# Side-chain choices in a minibinder against an Oceanithermus AIG2-like protein

The target was the gamma-glutamylcyclotransferase AIG2-like domain-containing protein from Oceanithermus.

Target sequence: MEVAGVFAYGSLLPGERYHAVARRAGLLRRTPARLEGHRLYALPAGYPAAVPGAGAVEGELFEFRDLEAALRVLDRFEAADGLYRRVVVRVKTPAGVRRAWAYLAEAAAVARRGGVPWPSGRWRGRRA

Starting binder: MEDELNYYMGIFKALGSKKKQEKFLKKLRKLFKKNYEQYRKDDPALFAVFDDFDDFMNFVRTEFFRAAND

Predicted structure:
């Protein structure tokens, strides 16, 4: 099973602060997706982090015109913070399970940043 | 920056002709160039994805015309 794209669950989602970065990366298609076995936290800086653990995180599978080129753009974007590591995960979509890259954090790093559990696991739409 | 871009994108879409839209982009280019180094300081993550100001401005132009045409 090839890696289909990137699982986005935070600031890259449509309507969120940095969606333009996903478009700059060559975003082609978006599909609702769910990352199980992970827990979402809200950081004081105003963006989320997903960590392995009991729970689920809601987001989207982003597919790109050129995945390798997209990853170079997204890695440059994410390197500014240094919180995240890019990891291959499995996400559930309406069309089935897909492999995707995700930018995930470690529990200790989230704790040092003052992260607070976000039980719904859903970042998009929280401002309504 | 996203809120600022959305603000100008709204104005751009409301212009009645392509000629006015191109003229608006020329004015916007001058404004953004004046502030570019400050933008890079204020939002390093966003501006890390553009090679230089021209790359950023090409992205802005592409996005504005895309939005106007749906």

All structures and substitution effects were inferred from a model's predictions rather than measured.

## Binder helices 3 and 4 and the adjoining loops

Step 1 applied p.Ala48Asp/p.Asp55His to the starting binder, the initial baseline. Ala48 had a backbone hydrogen bond to target Arg76, and Asp55 a salt bridge to target Arg24. The variant ranked far worse, and the model could not place it reliably. Losing the acid opposite Arg24 was a plausible cause, though Asp48 may also have fitted poorly.

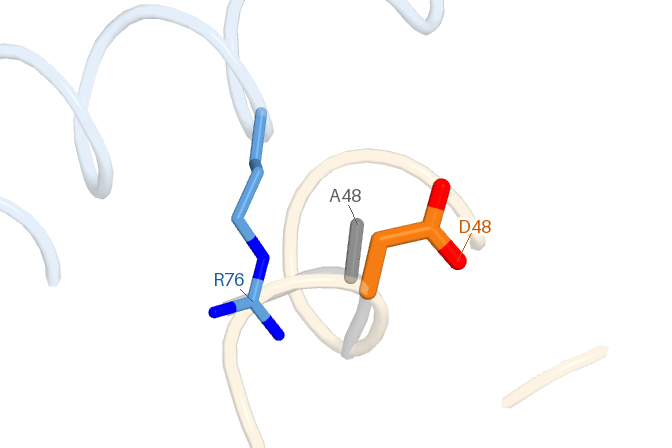
p.Ala48Asp overlaid on the baseline pose beside target Arg76, with the old side chain gray, the new one orange and target residues blue. Dashes in these pictures mark polar contacts in a single prediction; the text goes by what most predictions agree on, which may be fewer bonds.

Step 2, p.Leu46Gly/p.Asp51Tyr, replaced a leucine resting against target Tyr18 and an aspartate paired with target Arg76. This was a predicted loss. Gly46 only grazed the target, Tyr51 found no steady partner, and the salt bridge from binder Asp43 to target Arg17 disappeared. Lost nonpolar contact, lost charge pairs and glycine's poor helix propensity could all have contributed.

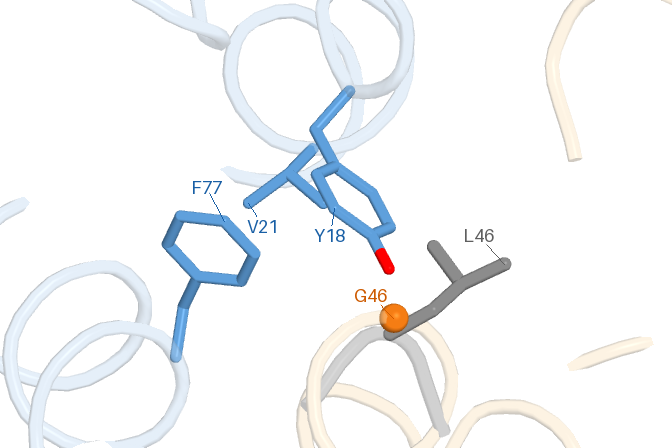
p.Leu46Gly with target Tyr18, Val21 and Phe77.

Step 3, p.Leu46Phe/p.Asp55Glu, enlarged the same leucine beside target Tyr18 and lengthened the acid facing target Arg24. It ranked better and became the baseline. Phe46 reached target Val21 as well as Tyr18, Glu55 kept the salt bridge, and binder Glu2 gained a hydrogen bond to the backbone of target Ala20. Either the broader contact or glutamate's reach and preference for helices might have helped.

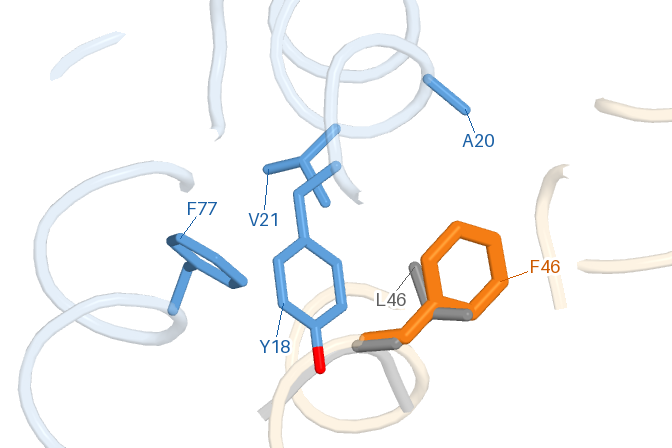
p.Leu46Phe with target Tyr18, Ala20, Val21 and Phe77.

Step 4 changed two loop residues with p.Asp43Val/p.Phe50Glu. Asp43 had paired with target Arg17 and hydrogen-bonded to target Tyr18, while Phe50 lay against target Arg24. By the model, the variant was far less likely to bind. No dependable arrangement emerged, perhaps because valine could not make those polar bonds and glutamate could not replace a broad aromatic surface.

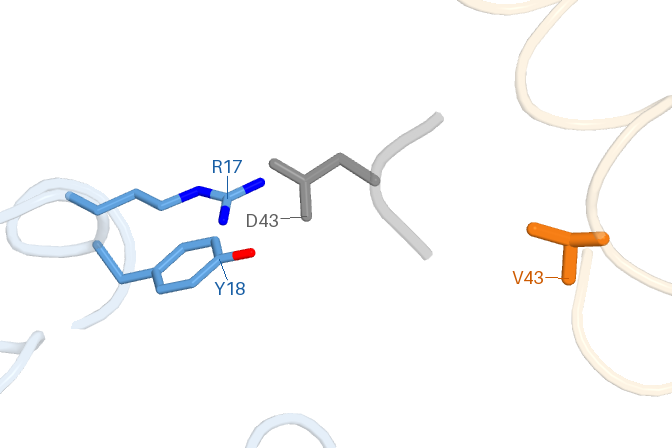
p.Asp43Val overlaid on the baseline pose, with target Arg17 and Tyr18.

## The target's nonpolar surface from Ala20 to Phe77

Step 5 was p.Glu2Met/p.Val49Ile. Glu2 had touched target Arg17, His19 and Ala20, hydrogen-bonding to the backbone of the latter two. Val49 had contacted target Arg24, Val73 and Phe77, with a backbone hydrogen bond to Arg24. A predicted gain made this the new baseline. Met2 lay against target Arg17 and Tyr18, Ile49 met target Val21, Val73 and Phe77, and binder Asp3 gained a salt bridge to Arg17. Isoleucine's extra carbon may have filled the nonpolar patch better, but its effect could not be separated from methionine's.

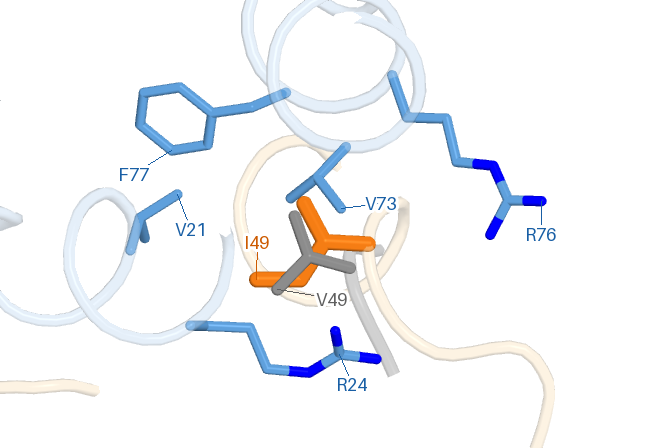
p.Val49Ile with target Val21, Arg24, Val73, Arg76 and Phe77.

In step 6, p.Ala45Ile/p.Glu55Asn altered an alanine touching target Phe77 and the glutamate paired with target Arg24. The predicted loss was large, and the binder's position became uncertain. Asparagine could not supply the charge for a salt bridge, and branched isoleucine may have crowded the target's ring.

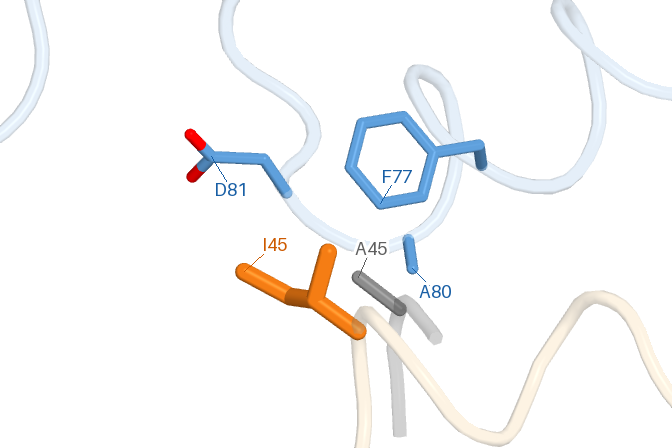
p.Ala45Ile with target Phe77, Ala80 and Asp81.

Step 7, p.Pro44Leu/p.Phe59Tyr, changed a proline that just brushed target Ala80 and a phenylalanine seated against target Ala20 and Arg24. It ranked far worse. Leu44 stayed marginal, while Tyr59 kept the Ala20 contact but lost Arg24. The added hydroxyl may have been hard to accommodate, or leucine may have suited the start of binder helix 3 poorly.

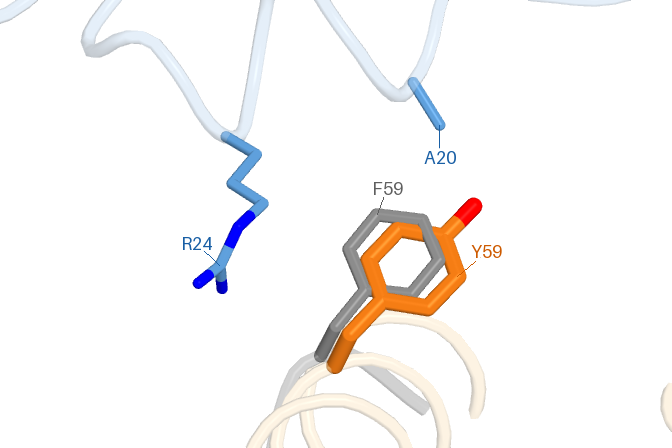
p.Phe59Tyr with target Ala20 and Arg24.

Step 8 introduced p.Ala45Leu/p.Phe46His, where Ala45 had met target Phe77 and Phe46 had covered target Tyr18 and Val21. The model judged binding far less likely and gave no trustworthy placement. Extra bulk at 45 was again suspect, as was a more polar ring at 46.

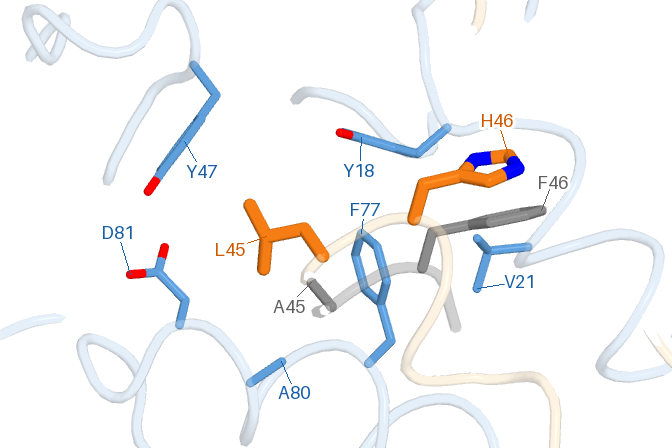
p.Ala45Leu/p.Phe46His with target Tyr18, Val21, Tyr47, Phe77, Ala80 and Asp81.

Step 9 was p.Phe59Met/p.Arg66Leu. Phe59 had rested on target Ala20 and Arg24, and Arg66 had lain against target Arg23 despite their like charges. A large predicted loss followed. Met59 made no lasting target contact, and Leu66 hardly reached Arg23. Any relief from charge repulsion was apparently outweighed by the lost packing.

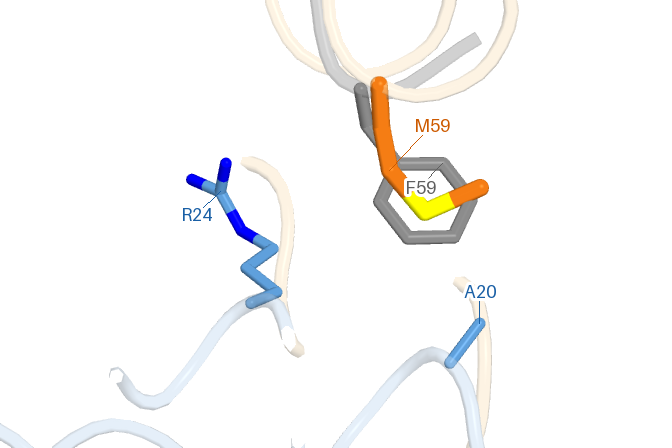
p.Phe59Met with target Ala20 and Arg24.

Step 10, p.Pro44Lys/p.Phe46Leu, replaced the proline at the edge of target Ala80 and the ring against target Tyr18 and Val21. This variant ranked better and was carried forward. Lys44 only skimmed Ala80, and the restored Leu46 made faint contact with target Tyr18, Val21 and Phe77. These contacts did not explain the gain, but the result cautioned against crediting step 3 to Phe46.

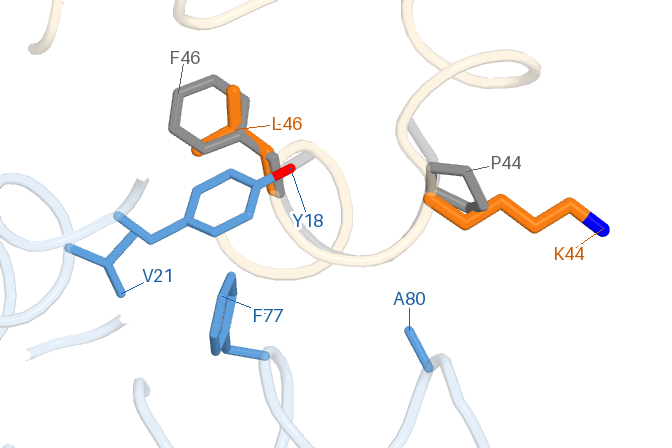
p.Pro44Lys/p.Phe46Leu with target Tyr18, Val21, Phe77 and Ala80.

## The binder's N terminus and the region around helix 3

Step 11, p.Asp3Thr/p.Phe50Tyr, changed the acid paired with target Arg17 and a ring that by then only brushed target Arg24 and Arg76. It ranked far worse. Thr3 had no steady partner, and Tyr50 remained peripheral. The missing salt bridge was the visible difference, but the new hydroxyl at 50 could also have disturbed the binder's own packing.

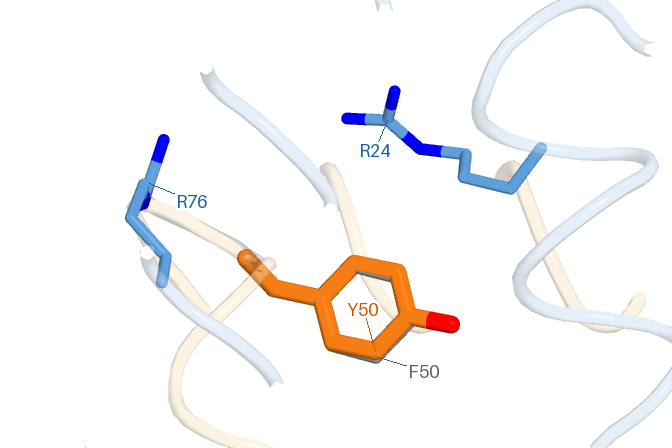
p.Phe50Tyr with target Arg24 and Arg76.

In step 12, p.Ala45Trp/p.Phe50Ser enlarged the alanine against target Phe77 and shrank the ring near target Arg24 and Arg76. The outcome was a large predicted loss, without a well-defined complex. Tryptophan probably needed more room than position 45 offered, and serine may have left the loop poorly supported.

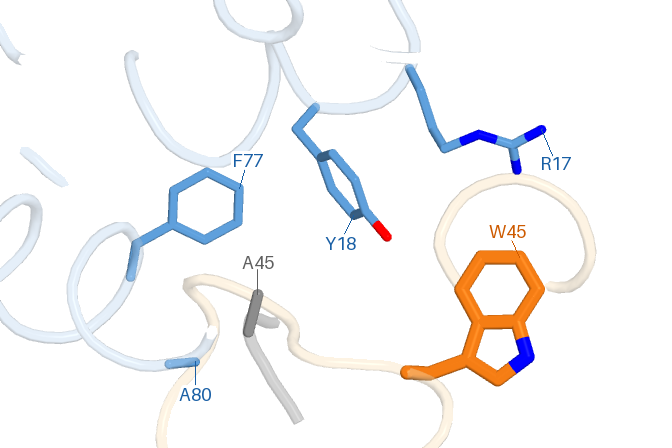
p.Ala45Trp overlaid on the baseline pose, with target Arg17, Tyr18, Phe77 and Ala80.

Step 13 was p.Ile49Tyr/p.Phe59Gly. Ile49 had sat among target Val21, Val73, Arg76 and Phe77, and Phe59 against target Ala20 and Arg24. This design was far less likely to bind, by the model, which could not settle on its position. Tyrosine may have overfilled one site while glycine emptied the other.

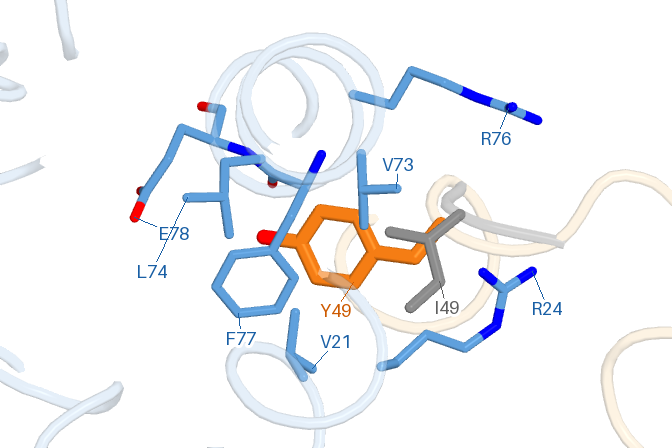
p.Ile49Tyr overlaid on the baseline pose, with target residues including Val21, Val73, Arg76 and Phe77.

Step 14, p.Met2Glu/p.Phe59Lys, put charges where Met2 had touched target Arg17 and Tyr18 and Phe59 had touched target Ala20 and Arg24. It ranked far worse and lacked a reliable placement. Glu2 had been compatible with a defined interface earlier, so the likelier cause was Lys59, which replaced a ring with a positive charge near Arg24.

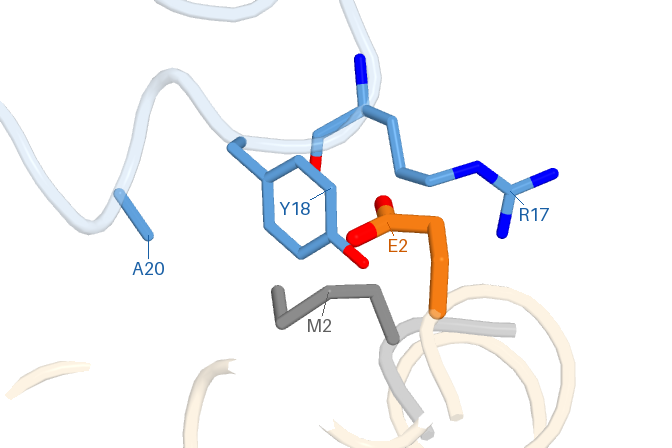
p.Met2Glu overlaid on the baseline pose, with target Arg17, Tyr18 and Ala20.

Step 15 brought p.Asp3Trp/p.Ala48Glu. Asp3 had paired with target Arg17, and Ala48 had its backbone hydrogen bond to target Arg76. The predicted loss was large, and the bound arrangement was unresolved. As in step 1, an acid at 48 gave no evident benefit despite the nearby arginine, although bulky Trp3 could have been responsible.

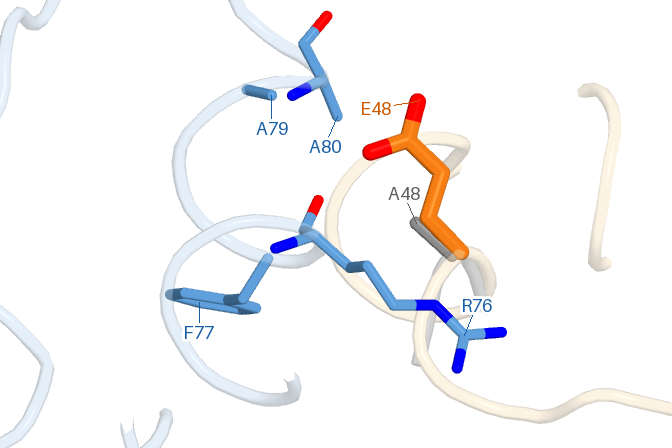
p.Ala48Glu overlaid on the baseline pose, with target Arg76, Phe77, Ala79 and Ala80.

## Around the target's arginines

Step 16, p.Ile49Leu/p.Arg66Val, changed the isoleucine among target Val21, Val73, Arg76 and Phe77 and the arginine alongside target Arg23. The model rated it far less likely to bind. Leu49 kept those neighbors and added a backbone hydrogen bond to target Arg24, whereas Val66 scarcely met Arg23. Together with step 9, this suggested that binder Arg66 was useful, though leucine's different branching could also have mattered.

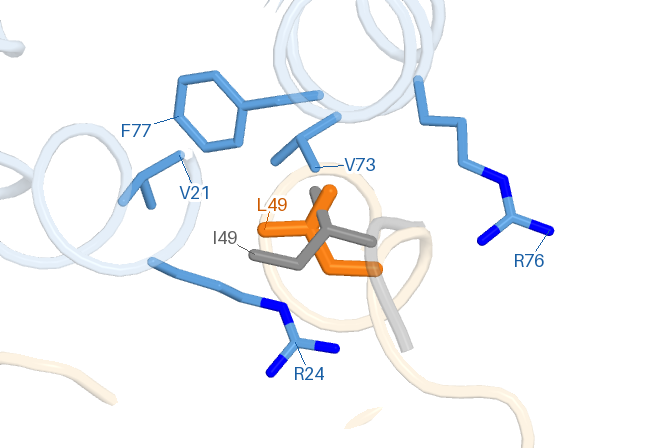
p.Ile49Leu with target Val21, Arg24, Val73, Arg76 and Phe77.

Step 17 was p.Asp43Phe/p.Ala48Arg. Asp43 had touched and hydrogen-bonded to target Tyr18, and Ala48 had its backbone bond to target Arg76. The pair ranked far worse. Phe43 held no steady target contact, while Arg48 lay along target Arg76 and Ala80 and hydrogen-bonded to the Arg76 backbone. The new contacts apparently could not offset losing the Tyr18 bond or adding positive charge to an arginine-rich site.

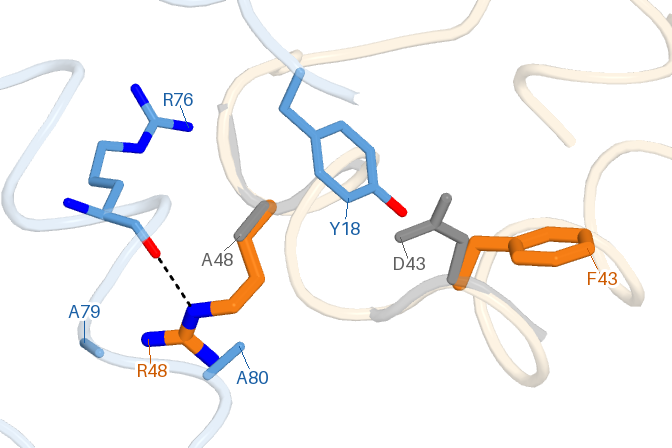
p.Asp43Phe/p.Ala48Arg with target Tyr18, Arg76, Ala79 and Ala80.

Step 18, p.Asp3Asn/p.Glu55Asp, neutralized the partner of target Arg17 and shortened the partner of target Arg24. The ranking was essentially unchanged, and the baseline stayed. Asn3 lost steady contact, Asp55 kept its salt bridge, and binder Ile49 and Phe50 gained contacts with Arg24. Unless opposing effects canceled, either acid served at 55 and the Asp3 bridge was dispensable, making Tyr50 the stronger suspect in step 11.

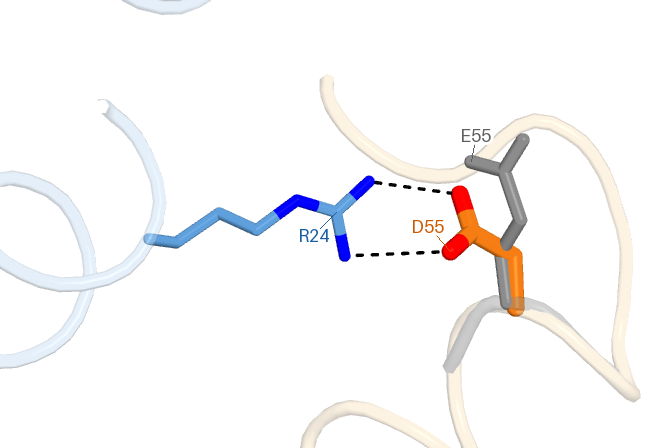
p.Glu55Asp with target Arg24.

Step 19, p.Ala45Glu/p.Asp51Glu, changed the alanine against target Phe77 and the aspartate paired with target Arg76. It produced a predicted loss. Glu45 contacted target Phe77 and Ala80 but came close to target Asp81, and Glu51 kept only a glancing contact with Arg76. Repulsion from Asp81 and the lost salt bridge were both plausible causes.

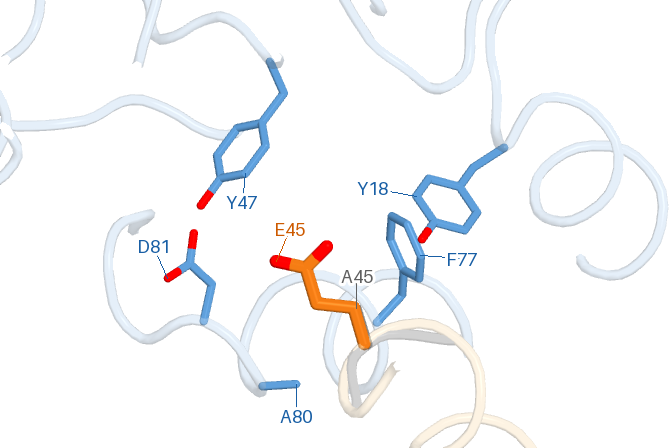
p.Ala45Glu with target Tyr18, Tyr47, Phe77, Ala80 and Asp81.

## The interface as a whole

The best design was the baseline set in step 10, which differed from the start by p.Glu2Met/p.Pro44Lys/p.Val49Ile/p.Asp55Glu. It ranked far better than the start, and its interface was predicted with confidence.

Best binder: MMDELNYYMGIFKALGSKKKQEKFLKKLRKLFKKNYEQYRKDDKALFAIFDDFDEFMNFVRTEFFRAAND

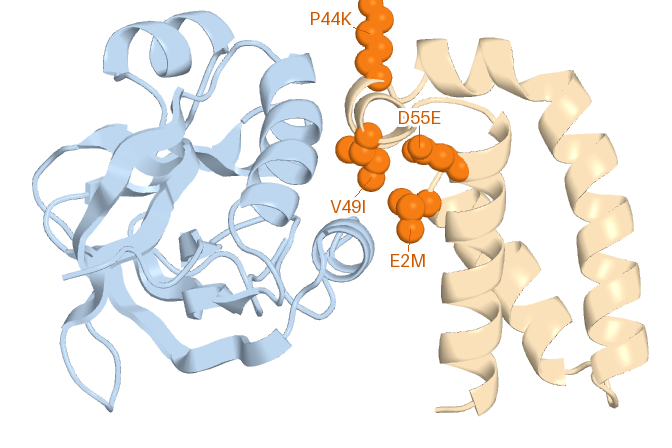
The whole final complex, with the target pale blue, the binder pale orange and side chains that differ from the start as orange spheres.

Every step changed two residues, so preferences at single positions remained inferences. The predictions favored closely fitted nonpolar side chains at the center: binder Ile49 against target Val21, Val73 and Phe77, binder Phe59 against target Ala20 and Arg24, and a small binder Ala45 beside target Phe77. Binder position 46 accepted leucine or phenylalanine. Met2 and Lys44 each accompanied a predicted gain, the former lying against target Arg17 and Tyr18 and the latter with no clear interface role.

Around that center, the predictions favored well-placed acids on the binder: Asp43 for target Tyr18, Asp51 for target Arg76, and glutamate or aspartate at 55 for target Arg24. Binder Glu63 paired with target Arg23 but was never varied. The predictions also favored keeping binder Phe50 and Arg66, although one made little target contact and the other faced a like charge.

The model disfavored variants that enlarged binder Ala45 or Ala48, replaced Phe59, or removed the acid at 43, 51 or 55. Extra negative charge did not help by default on this arginine-rich surface, since acids at 45, 48 and 50 all came with predicted losses.